# Minibinder substitutions against a lambda replication protein O domain-containing protein

The starting design was an 81-residue helical minibinder, modelled with its first two helices lying against a mostly helical patch of the target, a bacteriophage lambda Replication protein O N-terminal domain-containing protein from Erysipelotrichales. All structures and effects on binding were computed, not measured.

Target sequence: MAEKEVKKGYTGFSNELVNDPIIKNSKAWTLFSYCLFKAYFDDKYGEAGTFTTTQIEMRKNLNWDNKTLKKFMEFLKNKGYIDYKTTPQNTFIKMLNYKKWRGY

Starting design: QLSPSQVRPVAILFFRFMRRLQQAGPKAEEAALKIFQSFIRYLNLVANTNDPKEIERLAKEFEAEGKRLIAEFEAEEAAAN

From binder helix 1, Phe15 rested against target Phe13, Leu17 and Leu36, while Met18, Leu21 and Gln22 covered target Tyr40 and Phe41. Both helices converged on target Phe37, surrounding it with binder Phe14, Met18, Ala32, Leu33 and Phe36. All substitutions were in the binder, and each step was compared with the parent sequence, the best design up to that point.

1. p.Phe36His was predicted to be beneficial and was carried forward. On helix 2, the phenylalanine had lain against target Ser33, Tyr34, Phe37 and Leu62. Histidine kept the two aromatic contacts and added hydrogen bonds to Ser33 and the Tyr34 backbone. A ring with polar atoms probably suited this partly polar site, although binder Arg8 and Gln22 each lost a hydrogen bond.

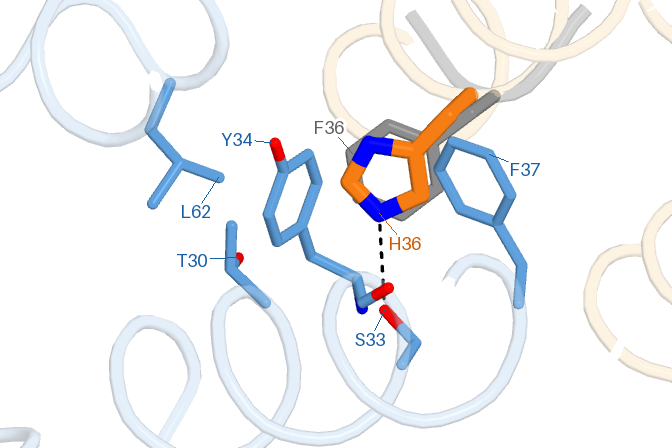
p.Phe36His, with the old side chain in gray, the new one in orange and target residues, including Ser33, Tyr34 and Phe37, in blue. Here and below, any dashes link polar atoms that lie close in one sampled model; only those that persist from model to model count as bonds in the text.

2. p.Gln1Trp was predicted to impair binding severely. The N-terminal glutamine had touched target Lys24, and tryptophan reached Asn25 as well, but binder Arg19 lost its hydrogen bond to the backbone of target Tyr10. A bulky aromatic group may have suited this polar edge poorly, though the contacts hardly explained so large an effect.

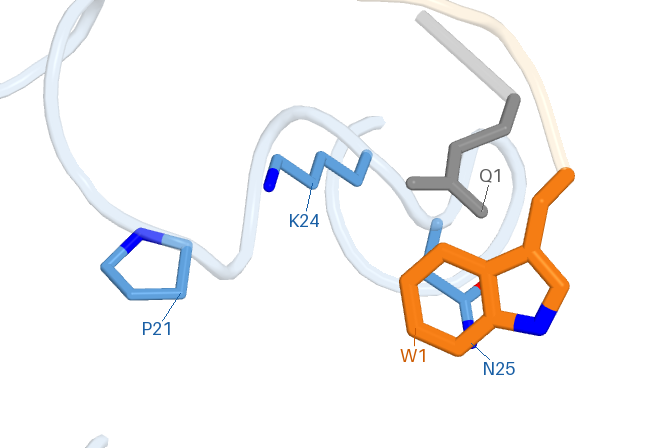
p.Gln1Trp beside target Pro21, Lys24 and Asn25.

3. For p.Gln22Gly, the predicted effect was strongly negative. Glutamine had leaned on target Tyr40 and Phe41, and the variant could not be placed reliably on the target. Glycine has no side chain to cover those rings and may also have weakened helix 1.

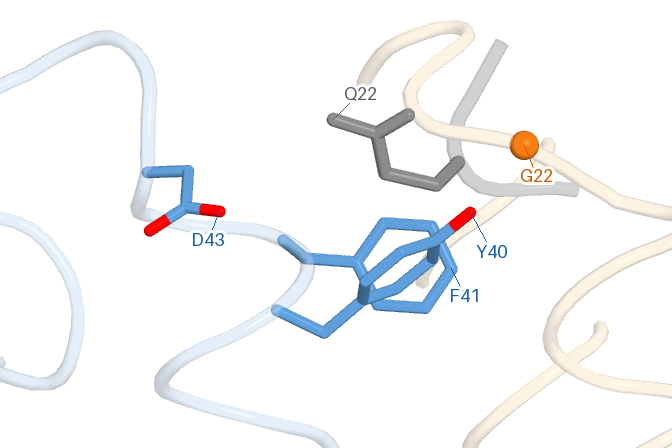
p.Gln22Gly with target Tyr40, Phe41 and Asp43.

4. p.Arg16Glu + p.Met18Trp was predicted to be highly deleterious. On helix 1, Arg16 had only grazed target Thr11, whereas Met18 had fitted against target Phe37 and Tyr40. No dependable binding mode emerged. A rigid indole may have crowded the methionine site, but its effect could not be separated from the charge reversal.

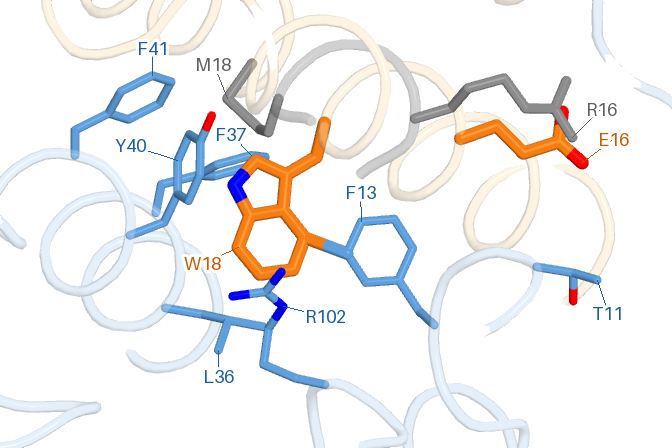
p.Arg16Glu + p.Met18Trp among target residues including Thr11, Phe37 and Tyr40.

5. p.Arg8Asn + p.His36Asn was predicted to impair binding greatly. Arg8 had hydrogen-bonded to target Asn15 and touched Val18, while His36 had supplied both ring contacts and hydrogen bonds. The variant's position was uncertain. Asparagine lacks the reach of arginine and the ring of histidine, so either substitution could have been responsible.

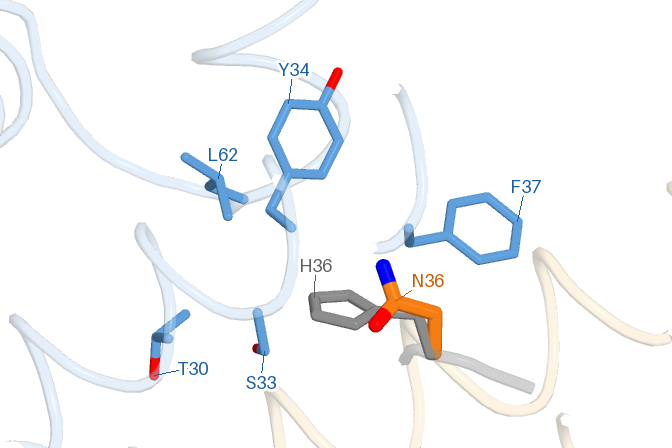
p.His36Asn with target Ser33, Tyr34 and Phe37.

6. The predicted effect of p.Phe15Leu was strongly negative. In the parent sequence, this helix 1 ring sat among target Phe13, Leu17, Trp29 and Leu36. Leucine gave no trustworthy model of the complex, suggesting that the pocket needed the size or flat shape of phenylalanine as well as its hydrophobicity.

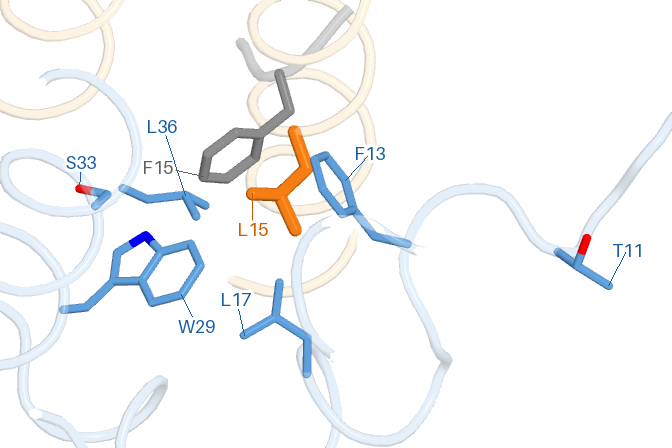
p.Phe15Leu among target Phe13, Leu17, Trp29 and Leu36.

7. p.Ala32Gln was predicted to be deleterious. The alanine methyl on helix 2 had nestled against target Phe37 and Phe41. Glutamine touched only Phe37, and binder Arg19 lost its hydrogen bond to the target Tyr10 backbone. The space beside the rings was probably too tight and nonpolar for a long amide side chain.

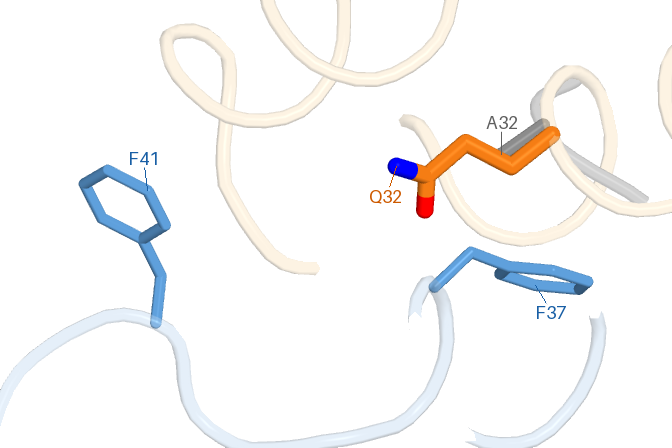
p.Ala32Gln beside target Phe37 and Phe41.

8. p.Gln22Lys was predicted to improve binding and joined His36 in the parent sequence. Lysine preserved glutamine's contacts with target Tyr40 and Phe41, adding a hydrogen bond to the Tyr40 backbone and a salt bridge with target Asp43. The gain plausibly came from a hydrocarbon stem that covered the rings while its charged tip reached polar partners.

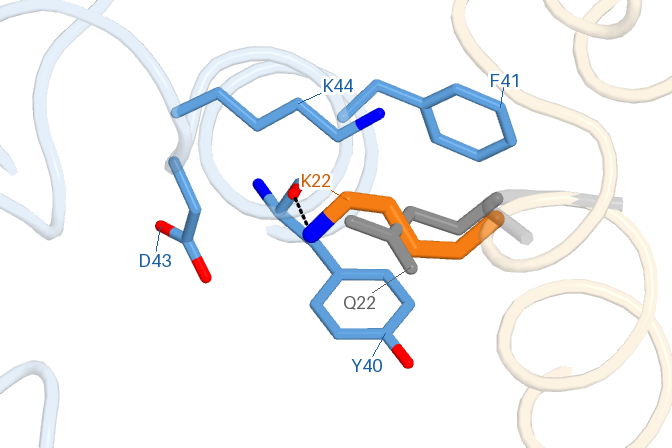
p.Gln22Lys with target Tyr40, Phe41, Asp43 and Lys44.

9. p.Val10Thr was predicted to be highly deleterious. Val10, on helix 1, had no consistent contact with the target, yet the variant could not be positioned with confidence. The contacts offered no explanation, although replacing a methyl with a hydroxyl may have disturbed the binder's own packing.

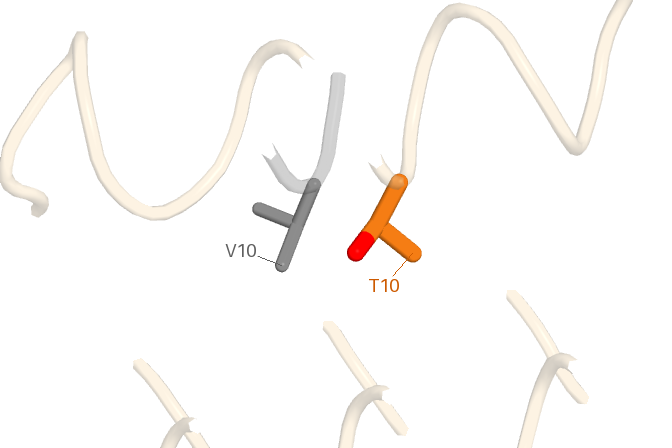
p.Val10Thr, with no target residue near enough to draw.

10. For p.Phe15Lys, the predicted effect was strongly negative. Phenylalanine had contacted target Phe13, Leu17 and Leu36, and lysine yielded no reliable complex. As with leucine, the missing ring probably mattered, here with the added cost of bringing a charge to a nonpolar pocket.

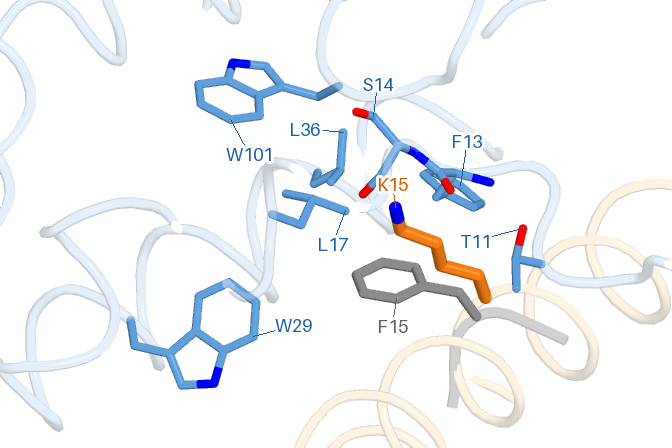
p.Phe15Lys laid onto the earlier design's pose, near target Phe13, Leu17 and Leu36.

11. p.Val7Ser + p.Leu33Ala was predicted to impair binding severely. On helix 1, serine kept valine's contact with target Ile23 but not Val18. On helix 2, leucine had spanned target Tyr34, Phe37 and Asn61, whereas alanine scarcely reached Phe37. The binder shifted, and its Pro4, Phe14 and Arg19 also lost contacts. Reduced hydrophobic bulk was a likely cause, though neither substitution was tested alone.

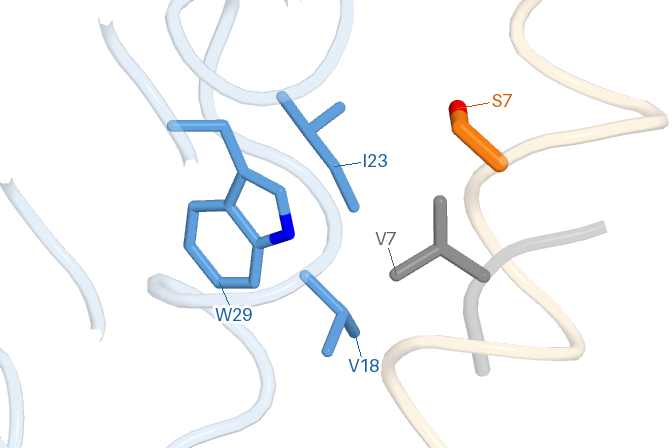
p.Val7Ser with target Val18, Ile23 and Trp29.

12. p.Pro4Asp + p.Arg8Pro was predicted to be strongly deleterious. Pro4 and Arg8 had rested on target Ile23 and Val18, respectively, and the variant had no well-defined placement. Proline within helix 1 could have broken its backbone hydrogen bonding, and aspartate could have been a poor neighbour for isoleucine.

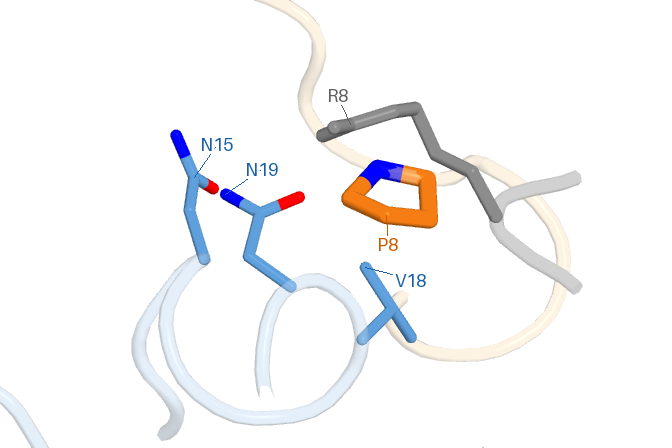
p.Arg8Pro near target Asn15, Val18 and Asn19.

13. The predicted effect of p.Gln1Asp + p.Glu74Arg was positive, and both substitutions were kept. Gln1 had brushed target Lys24 and Asn25, and aspartate brushed only Lys24. Position 74, on helix 3, made no lasting target contact in either form. Binder Leu2 and Phe15 gained contacts with target Ser26 and Trp29, respectively, while binder Val7 and Arg19 lost those with target Val18 and Tyr10. An acidic group near Lys24 may have helped, but neither substitution could be credited individually.

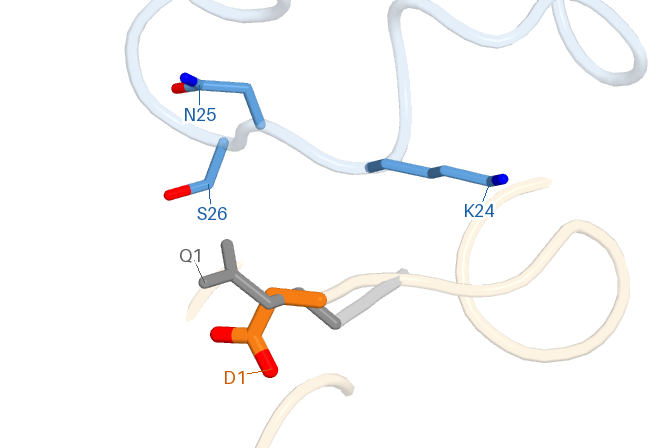
p.Gln1Asp beside target Lys24, Asn25 and Ser26.

14. p.Ala32Gln + p.Phe39Tyr was predicted to impair binding greatly. On helix 2, Ala32 had met target Phe37 and Phe41, and Phe39 had lain against target Trp29. No convincing arrangement was found for the variant. Glutamine had already been unfavourable alone, so the effect of the added tyrosine hydroxyl remained unknown.

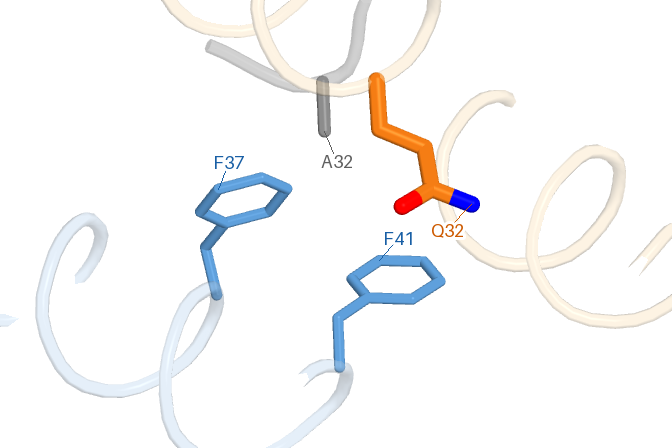
p.Ala32Gln with target Phe37 and Phe41.

15. p.Val10Thr + p.Ala32Gln was predicted to be highly deleterious. The pair altered a valine outside the interface and the alanine facing target Phe37 and Phe41, leaving the binding mode unresolved. Each had fared poorly alone, and there was no sign that one compensated for the other.

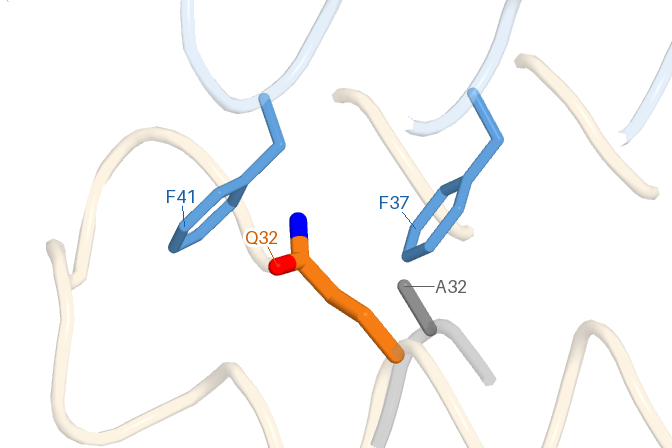
p.Ala32Gln next to target Phe37 and Phe41.

16. p.Ala32Gln, now alone on the updated parent sequence, had a strongly negative predicted effect. Alanine had still been tucked against target Phe37 and Phe41, but this time the glutamine variant could not be placed reliably. The penalty exceeded that in step 7 and again suggested a shortage of room.

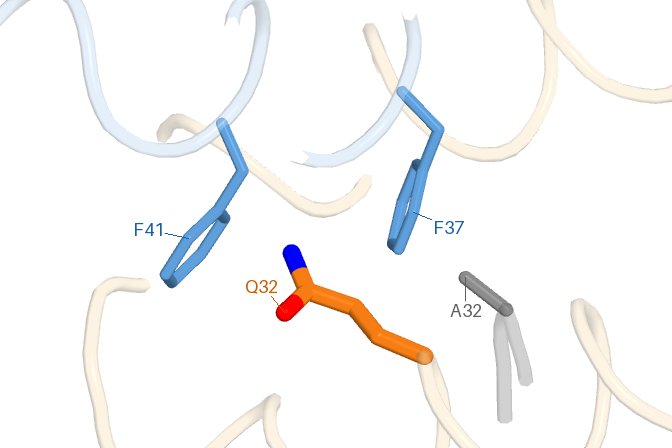
Target Phe37 and Phe41 alongside p.Ala32Gln.

17. p.Ala32Gln + p.His36Phe was predicted to impair binding severely. Gln32 kept target Phe37 but lost Phe41. The restored Phe36 touched target Tyr34, Phe37 and Leu62, giving up histidine's hydrogen bonds to Ser33 and the Thr30 and Tyr34 backbones. Binder Glu29 also lost its packing against target Lys38 and came near the like-charged target Glu57. Judging from steps 1 and 16, both substitutions probably contributed.

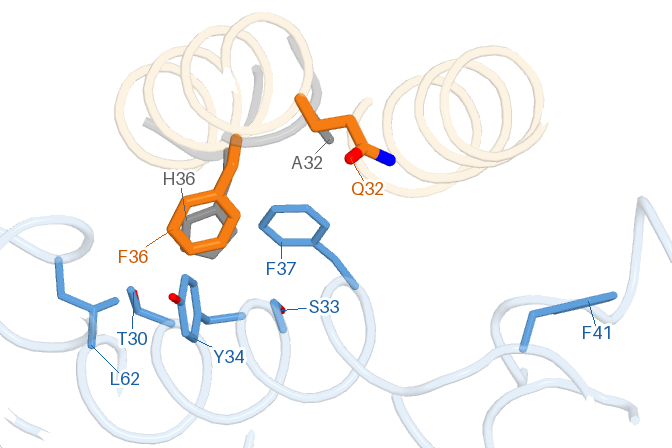
p.Ala32Gln + p.His36Phe among target Ser33, Tyr34, Phe37, Phe41 and Leu62.

18. p.Val10Thr, repeated on the current parent sequence, was predicted to be strongly deleterious. Valine again had no persistent target partner, and threonine again left the complex uncertain. The recurrence pointed to an indirect role, perhaps in supporting helix 1.

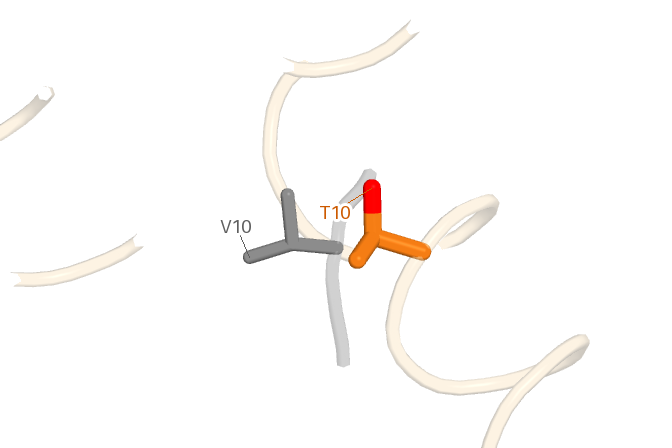
p.Val10Thr laid onto the earlier design's pose, with no target residue close enough to show.

19. For p.Arg20Phe, the predicted effect was strongly negative. Neither side chain at this helix 1 position engaged the target consistently, yet binder Leu2, Phe14 and Glu29 lost their packing against target Ser26, Phe37 and Lys38, respectively. Exchanging a charge for a hydrophobic ring may have altered how the helices sat, but no direct contact explained the result.

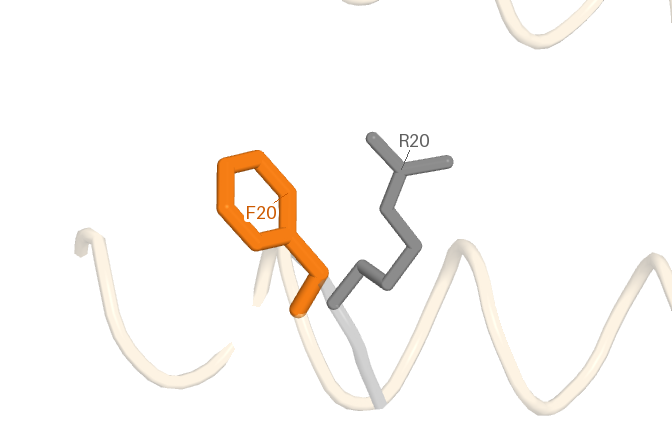
p.Arg20Phe, with no target residue within drawing distance.

The best design overall came from step 13 and carried p.Gln1Asp + p.Gln22Lys + p.Phe36His + p.Glu74Arg. Together these were predicted to improve binding greatly over the start, and the interface was modelled with confidence.

Final design: DLSPSQVRPVAILFFRFMRRLKQAGPKAEEAALKIHQSFIRYLNLVANTNDPKEIERLAKEFEAEGKRLIAEFRAEEAAAN

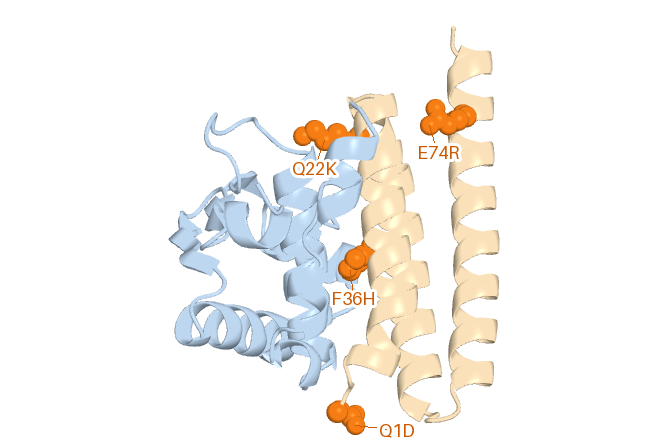
The final complex, with the target in pale blue, the binder in pale orange and side chains that differ from the start as orange spheres.

For this target, the predictions favoured a closely fitted hydrophobic face with polar groups at specific sites. Binder Phe15 supplied an aromatic ring to the pocket formed by target Phe13, Leu17, Trp29 and Leu36. Binder Phe14, Met18, Leu21 and Leu33 provided nonpolar cover for target Phe37, Tyr40 and Phe41, with a small alanine preferred at position 32. Binder Phe39 and Leu43 extended this face over target Trp29. The two gains traceable to single substitutions both kept packing while adding polar bonds: a hydrogen-bonding ring at position 36, and a long, positively charged side chain at position 22, although its salt bridge to target Asp43 was absent from the final model.

The predictions disfavoured removing the ring at binder position 15, placing glutamine at 32 or glycine at 22, and putting tryptophan at the N terminus. Paired substitutions argued less directly against shrinking positions 7 and 33, enlarging 18 or introducing proline at 8. The models also favoured keeping binder Val10 and Arg20, even though neither made a lasting contact with the target.